Reshaping a minibinder interface with BaeR

A binder approaching a surface of mixed oily and charged side chains has to cover the first kind without stranding the second, because a charge taken out of water needs a new partner. That was the problem posed by this site on BaeR, a DNA-binding transcriptional regulator from Caballeronia, and the candidate was a helical minibinder of 67 residues. All structures and binding effects described here were model predictions and should not be taken for experimental findings.

Target sequence: MQSPIPNHERELSKWQKLQGSLIINGKIVFFKDTDTLASLQHRRSIRLSPLSARTLIIFAFCPFDVIKREKLMRALWYDHGFIVTENSLNQAVCKLRESFRAIYCDQDFIKTIPRIGYSFVGSVHVDTRSIDEIFPGGAPPAPKHHASAT

Starting binder sequence: SEVEINIAKFLPRQVDIIGNSDELLQKAFELILDNPEFYEKAERVTKSGDKKLQREFAREVRKAITQ

Structure prediction before any mutation:
């Protein structure tokens, strides 16, 4: 069985206890309180589903590493008593990629490693500043509905 | 295998050389796994921990997948 990665687990525990946000590559912000993903440059946001938010957090606390498919399946479903197919993981990753595109993020942070799993290729830090400190003038409003055609 | 996992961990750390796209990273992974010479070198280079050798190997991989 793989050994834990101490830094990632400590960051996840710290995140669970803190009020704050994640800053990705200095350009993208994820707000814990509202499950909102936002671009600082484009001033666009989207509200993530709970599944997408959990997926992002798992990736963001294991950057530049590989997370095996089975580990993601366990963290997202099996450990919570749900049984799903591997297609559910493919769709969860697809949805998270779409969320980044919806805020005009051209960077592809999530890399597929065939048959093995996925890798998150972005730097991440926790930021405890208020929304107004991160977004002068306030965070942009999220779209009416993250899957809306409007 | 452990070697395949080490290669899978190696490639994301070289995206500034390999290319920051899902397509290029997947091509690199498959090239290394399907070519015995690349596979054997990848095993040595990733096991060595020598960052200069790792970056030189990443350049060899980049060249091979773009020809």
């Amino acid at each position: 069985m793989q050994s834990p990665i101490p830094n990632h687990e400590r960051e996840l525990s710290k995140w669970q206890k803190l009020q704050g946000s994640l800053i990705i590559n200095g350009k993208i912000v994820f707000f814990k309180d509202t499950d909102t993903l936002a671009s600082l440059q484009h001033r666009r946001s989207i509200r993530l589903s709970p599944l997408s938010a959990r997926t992002l957090i798992i990736f963001a606390f294991c950057p530049f590493d590989v997370i095996k498919r089975e580990k993601l399946m366990r963290a997202l479903w099996y450990d919570h008593g749900f049984i799903v197919t591997e297609n559910s993981l493919n769709q969860a990753v697809c949805k998270l990629r779409e969320s980044f595109r919806a805020i005009y993020c051209d960077q592809d942070f999530i890399k597929t490693i065939p048959r093995i799993g996925y890798s998150f290729v972005g730097s991440v830090h926790v930021d405890t500043r208020s929304i107004d400190e991160i977004f002068p003038g306030g965070a942009p409003p999220a779209p009416k509905h993250h899957a809306s055609a409007t | 295998s452990e070697v395949e996992i080490n290669i899978a961990k190696f490639l994301p750390r070289q995206v500034d050389i390999i290319g920051n796209s899902d397509e290029l990273l997947q091509k690199a992974f498959e090239l290394i796994l399907d070519n015995p010479e690349f596979y054997e070198k990848a095993e040595r280079v990733t096991k060595s921990g020598d960052k200069k050798l790792q970056r030189e190997f990443a350049r060899e991989v980049r060249k091979a997948i773009t020809q």

The binder's first helix lay against the target's loop from Phe64 to Lys68 and its strand residues Ile116 and Ser119. A binder loop and the second helix met the target's stretch from Lys111 to Ile116. Each variant carried one mutation in the binder and was compared with the baseline, the best design up to that point.

Binding after mutation of glutamine 26 to histidine was predicted to be about the same. In the second helix, Gln26 had rested against the target's Thr112 and Pro114, whereas histidine kept only Pro114. The side-chain contact with Thr112 apparently mattered little, and the starting design remained the baseline.

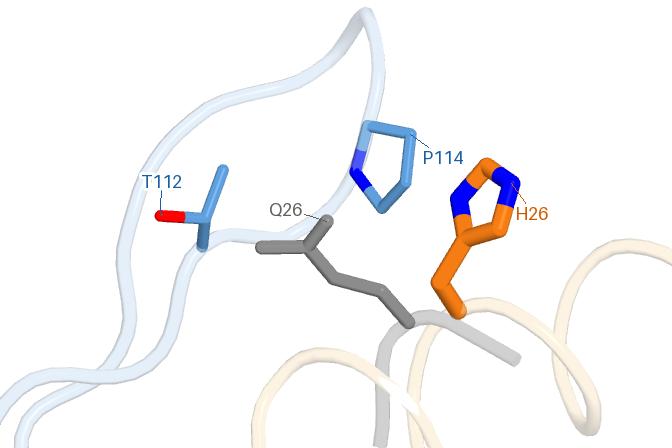
Glutamine 26 to histidine near the target's Thr112 and Pro114, with the old side chain in gray, the new one in orange and target residues in blue. Dashes in these pictures mark polar contacts in a single prediction; the text follows the consensus of the predictions, so the two can differ.

When aspartate 22 to leucine was modeled, the complex was greatly destabilized, and no reliable pose emerged. Asp22, early in the second helix, had formed a salt bridge with the target's Arg97 and hydrogen bonds to Thr112, including its backbone, despite lying near the like-charged Asp108. A leucine side chain cannot make such bonds, which probably left these polar groups unsatisfied.

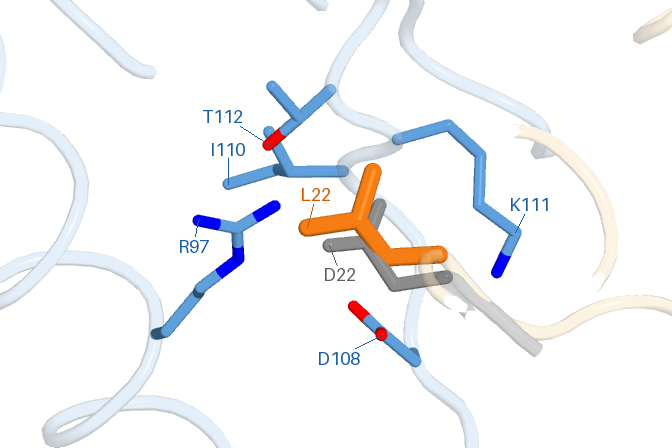
Aspartate 22 to leucine, laid onto the earlier design's pose, near the target's Arg97, Asp108 and Thr112.

With phenylalanine 29 changed to asparagine, the binder was expected to hold the target far more loosely. The Phe29 ring had reached from the second helix to cover the target's Ile113, Pro114 and Ile116, while the variant could not be placed with confidence. A small polar amide was presumably a poor cover for that hydrophobic patch.

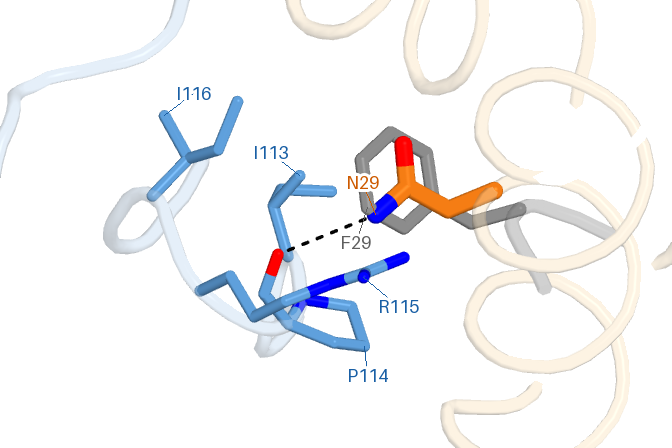
Phenylalanine 29 to asparagine beside the target's Ile113, Pro114 and Ile116.

According to the prediction, the lysine 9 to arginine variant bound far better than the baseline. Lys9, in the first helix, had lain against the target's Asp65 and Val66 and formed a salt bridge with Asp65. Arginine kept the bridge and the Val66 contact. Elsewhere, the binder's Arg13 gained its own bridge to Asp65 and its Ala8 reached the target's Ile116, although Asp22 lost a hydrogen bond to Thr112. Arginine's broad guanidinium group pairs well with a carboxylate and may have seated the whole helix better. This variant became the baseline.

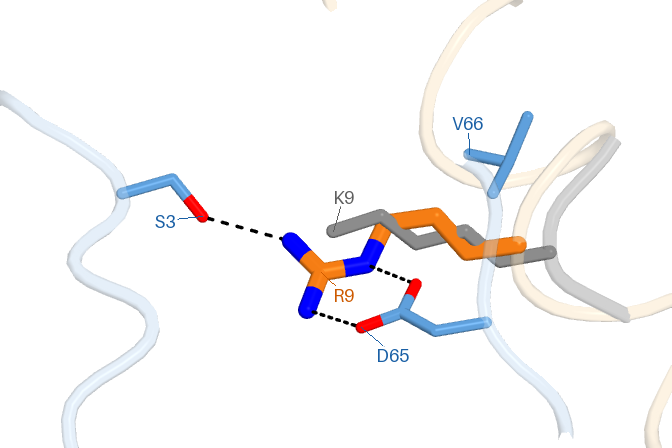
Lysine 9 to arginine beside the target's Asp65 and Val66.

For glutamate 4 to isoleucine, computed affinity fell steeply relative to the new baseline. There, Glu4 near the start of the first helix had bridged to the target's Arg115 and leaned on Ile116. The variant gave no dependable pose, suggesting that an uncharged, branched side chain could not stand in for a flexible acidic one.

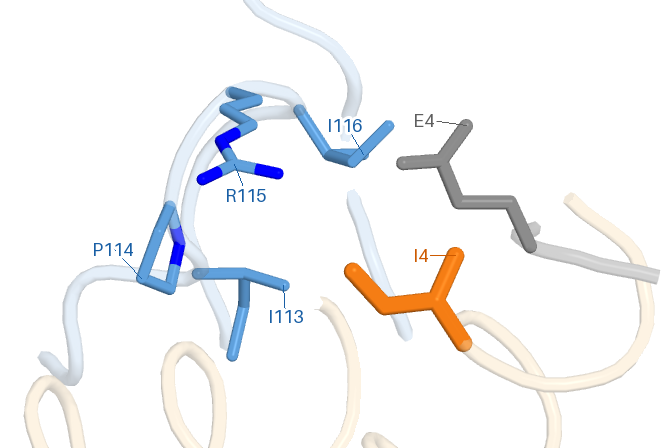
Glutamate 4 to isoleucine near the target's Arg115 and Ile116.

Binding after mutation of leucine 33 to glutamate was predicted to be much weaker. Leu33, further along the second helix, had only grazed the target's Arg115. Glutamate formed a salt bridge with it, and the binder's Asp22 settled against Thr112, but the binder's Glu30 lost its own bridge to Arg115. The new bridge thus replaced an old one, though that exchange alone did not explain so large a drop.

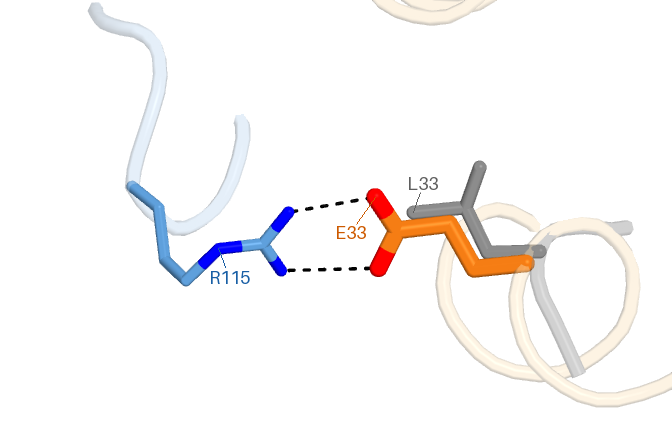
Leucine 33 to glutamate beside the target's Arg115.

Modeling alanine 8 to glycine strongly destabilized the complex and left its arrangement uncertain. The Ala8 methyl group had fitted against the target's Val66 and Ile116. Glycine removes that group and also makes a helix more flexible, and either effect could have contributed.

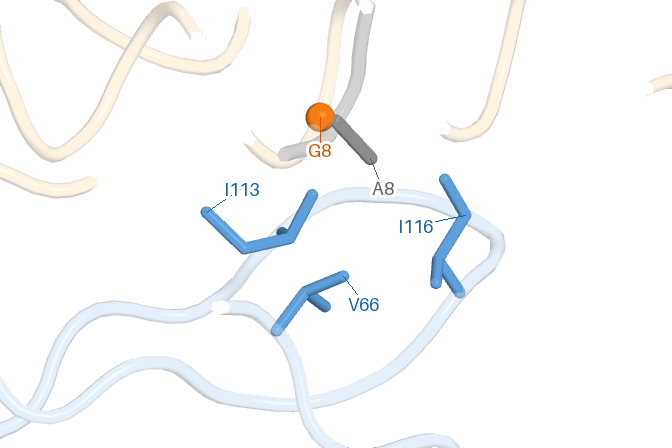
Alanine 8 to glycine near the target's Val66, Ile113 and Ile116.

With arginine 9 changed to histidine, the binder was expected to bind far less tightly. Histidine still touched the target's Val66, but the salt bridge to Asp65 became a hydrogen bond. New contacts between the binder's Asp22 and the target's Thr112 did not compensate. Being shorter and mostly neutral, histidine was probably a weaker partner for the carboxylate.

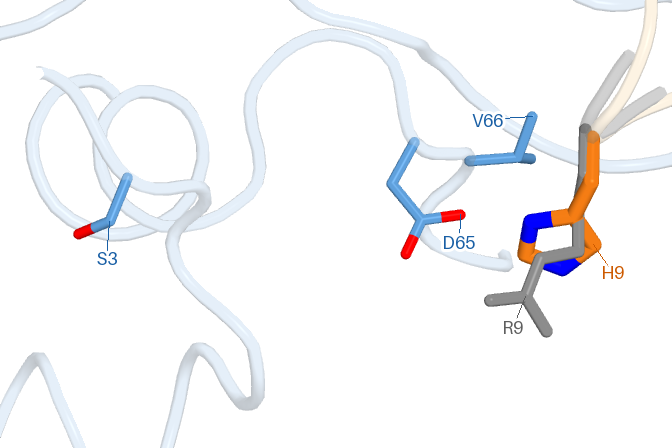
Arginine 9 to histidine beside the target's Asp65 and Val66.

The prediction put the arginine 9 to alanine variant far below the baseline. The salt bridge disappeared, and alanine merely brushed the target's Phe64, Asp65 and Val66, although the binder's Asp22 and Gln26 gained hydrogen bonds to Thr112. Taken with lysine and histidine, this suggested that the position needed reach and positive charge, best supplied by a guanidinium group.

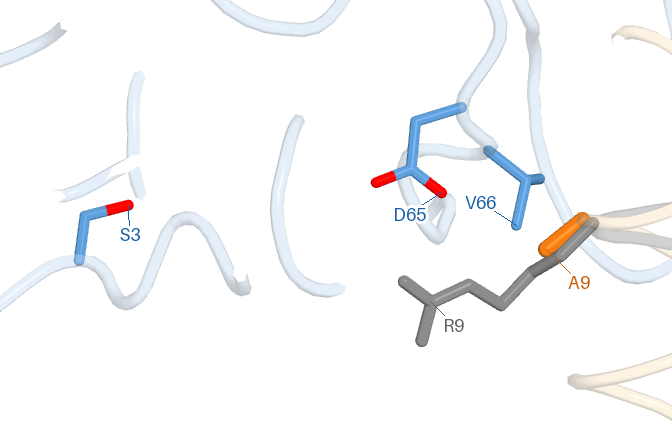
Arginine 9 to alanine beside the target's Asp65 and Val66.

For aspartate 22 to asparagine, computed affinity roughly matched the baseline, which stayed in place. Asparagine gave up the salt bridge to the target's Arg97 but kept the hydrogen bond to the Thr112 backbone, lay against Lys111 and turned the like-charge encounter with Asp108 into a hydrogen bond. The binder's Glu4 also lost its contacts with Arg115 and Ile116. Gains and losses seemed to balance, implying that position 22 needed hydrogen bonding more than charge.

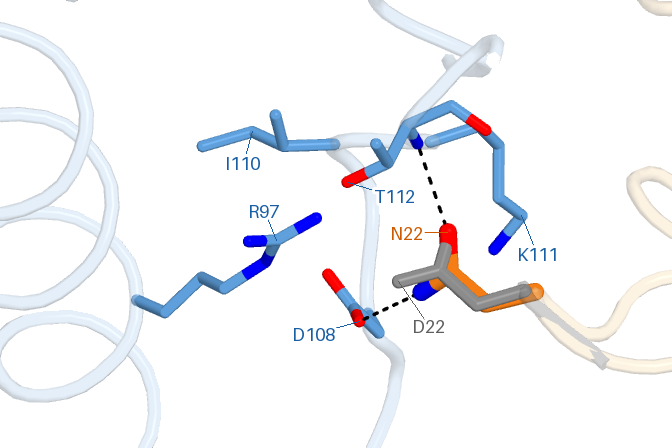
Aspartate 22 to asparagine among the target's Arg97, Asp108, Lys111 and Thr112.

Binding after mutation of aspartate 22 to leucine, now alongside Arg9, was predicted to be far weaker. Once more, no credible pose replaced the one in which aspartate met the target's Arg97 and Thr112. Since similarly sized asparagine had been tolerated, the loss of polarity was the likely cause.

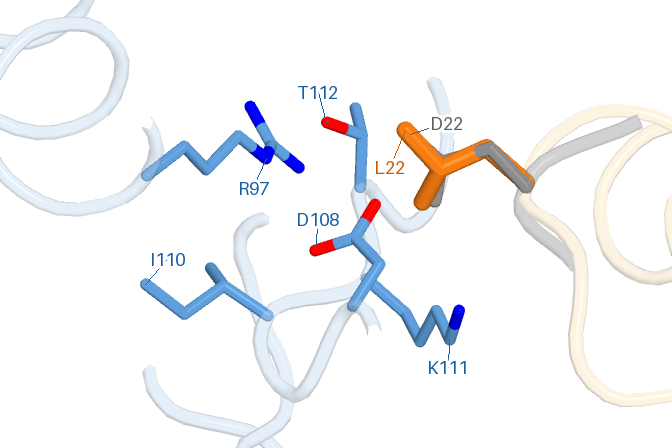
Aspartate 22 to leucine among the target's Arg97, Asp108 and Thr112.

When asparagine 20 to glutamate was modeled, the complex lost much of its stability. Asn20, in the loop between the first two helices, had hydrogen-bonded to the target's Lys111. Glutamate did so through its backbone and formed no salt bridge, while the binder's Glu4 and Arg9 slipped off the target's Ile116 and Val66, respectively. The longer side chain may have shifted the fit without putting its charge to use.

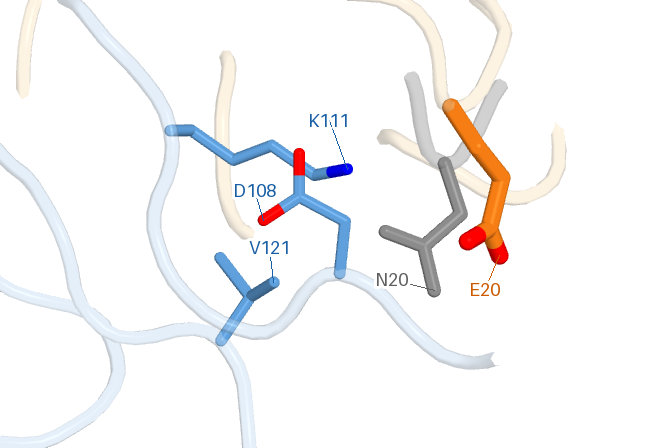
Asparagine 20 to glutamate near the target's Asp108 and Lys111.

With serine 21 changed to glutamine, the binder was expected to grip much more weakly. Both side chains at this loop position scarcely reached the target's Lys111. The binder's Asn20 gained a backbone hydrogen bond to Lys111, but Glu4 lost the target's Ile116, and Arg13 and Glu30 lost their bridges to Asp65 and Arg115. Serine often caps the start of a helix, so these distant losses may have reflected a change in the binder's own shape.

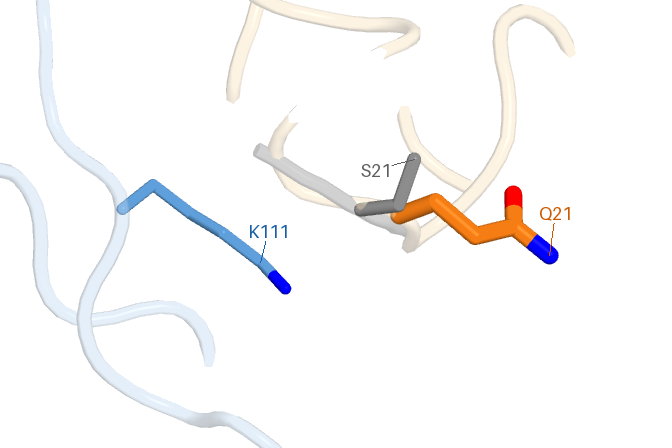
Serine 21 to glutamine near the target's Lys111.

According to the prediction, the serine 21 to tryptophan variant bound far worse than the baseline. It had no trustworthy pose, and losing serine's faint contact with the target's Lys111 could hardly account for that. As with glutamine, a larger residue may have disturbed the turn into the second helix.

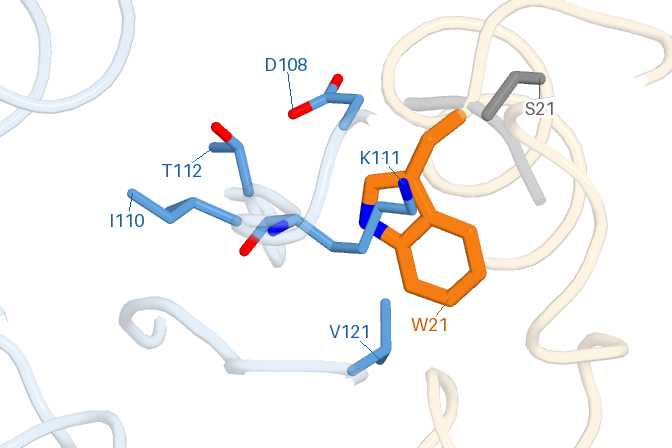
Serine 21 to tryptophan, laid onto the earlier design's pose, near the target's Asp108, Lys111 and Thr112.

For alanine 8 to isoleucine, computed affinity dropped sharply, with no convincing placement on the target. Where a methyl group had sat against the target's Val66 and Ile116, the branched side chain was probably too bulky to let the first helix lie close.

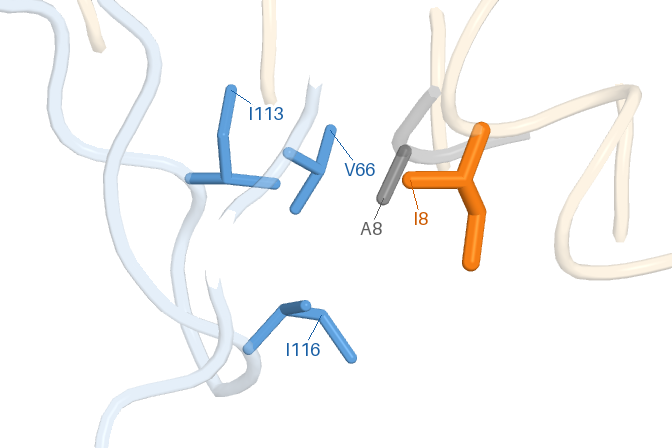
Alanine 8 to isoleucine near the target's Val66, Ile113 and Ile116.

Binding after mutation of alanine 8 to leucine was predicted to be greatly reduced. Again no reliable pose was found to preserve the fit against the target's Val66 and Ile116. Leucine suits helices well, so size was the likelier problem. Together with glycine and isoleucine, it pointed to a space suited to just a methyl group.

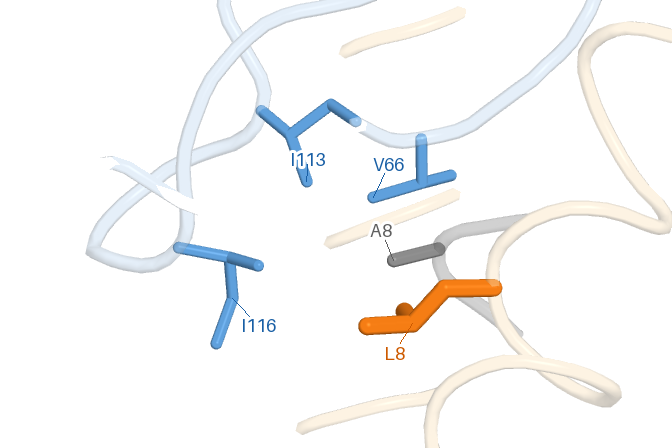
Alanine 8 to leucine near the target's Val66, Ile113 and Ile116.

When phenylalanine 29 to isoleucine was modeled, the complex was heavily destabilized. Of the ring's three target partners, isoleucine kept Pro114 and lost Ile113 and Ile116. The binder's Arg9 drew against Asp65, but Arg13 lost its bridge there, and Glu4 lost both Arg115 and Ile116. Hydrophobicity alone seemed insufficient, since spanning the patch apparently took the breadth of a ring.

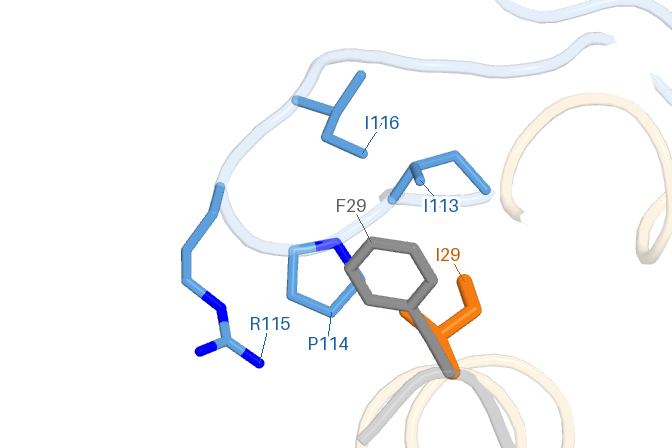
Phenylalanine 29 to isoleucine beside the target's Ile113, Pro114 and Ile116.

With proline 12 changed to valine, the binder was expected to bind more tightly. Pro12, in the first helix, had rested on the target's Ser119, and valine added Phe64 and Val121. The binder's Arg9 also drew against Asp65 and Gln26 gained a hydrogen bond to the Thr112 backbone, while Glu4 lost Arg115 and Ile116, and Ala8 lost Val66. Valine probably filled this hydrophobic spot better, and restoring a backbone NH may have steadied the helix. This variant, which retained Arg9, became the baseline.

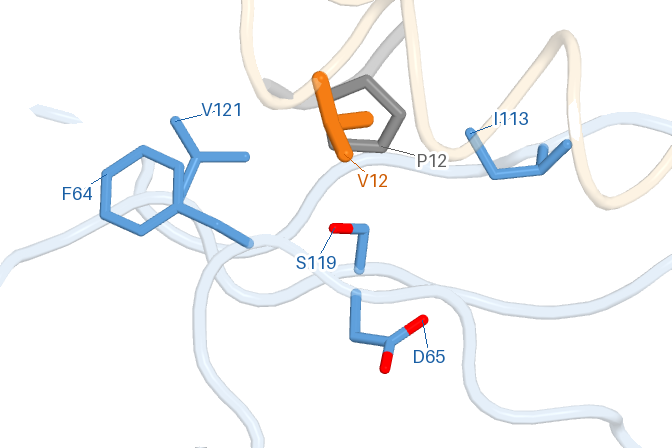
Proline 12 to valine among the target's Phe64, Ser119 and Val121.

According to the prediction, leucine 33 to glutamate bound worse than this updated baseline. Glutamate again turned a glancing contact with the target's Arg115 into a salt bridge, and the binder's Glu4 regained one too. However, the binder's Ile5 lost Ile116, Phe29 lost Ile113, and Gln26 lost its bond to the Thr112 backbone. Exposed salt bridges were evidently a poor trade for that close fit.

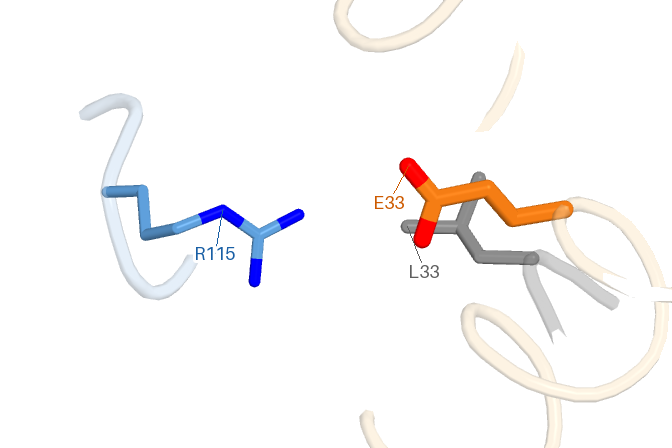
Leucine 33 to glutamate beside the target's Arg115.

The best design overall combined lysine 9 to arginine with proline 12 to valine. It was predicted to bind far better than the starting design, with a confidently modeled interface.

Final binder sequence: SEVEINIARFLVRQVDIIGNSDELLQKAFELILDNPEFYEKAERVTKSGDKKLQREFAREVRKAITQ

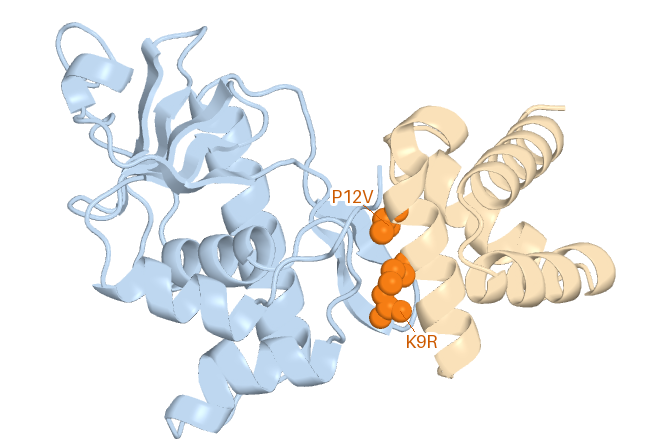
The whole final complex, with the target in pale blue, the binder in pale orange and the side chains that differ from the start as orange spheres.

On the binder's first helix, the predictions favored arginine at position 9, joining Arg13 at the target's Asp65, and valine at 12 against the target's Phe64, Ser119 and Val121. They favored alanine at 8, which ended up against the target's Ile113, over both smaller and larger residues. Glutamate did better than isoleucine at 4, although its contacts did not persist. The binder's Ile5, Val15 and Leu25 supplied further packing but were never varied.

In the binder's loop and second helix, the predictions favored asparagine at 20 for the target's Lys111, small serine at 21, and aspartate or asparagine at 22 for the Thr112 backbone. Position 29 did best with phenylalanine across the target's Ile113, Pro114 and Ile116, while 26 accepted glutamine or histidine. The changes to avoid were bulk at 8 or 21, a short or neutral residue at 9, glutamate at 20, leucine at 22, a smaller side chain at 29, and another acid at 33, where the binder's Glu30 already paired with the target's Arg115.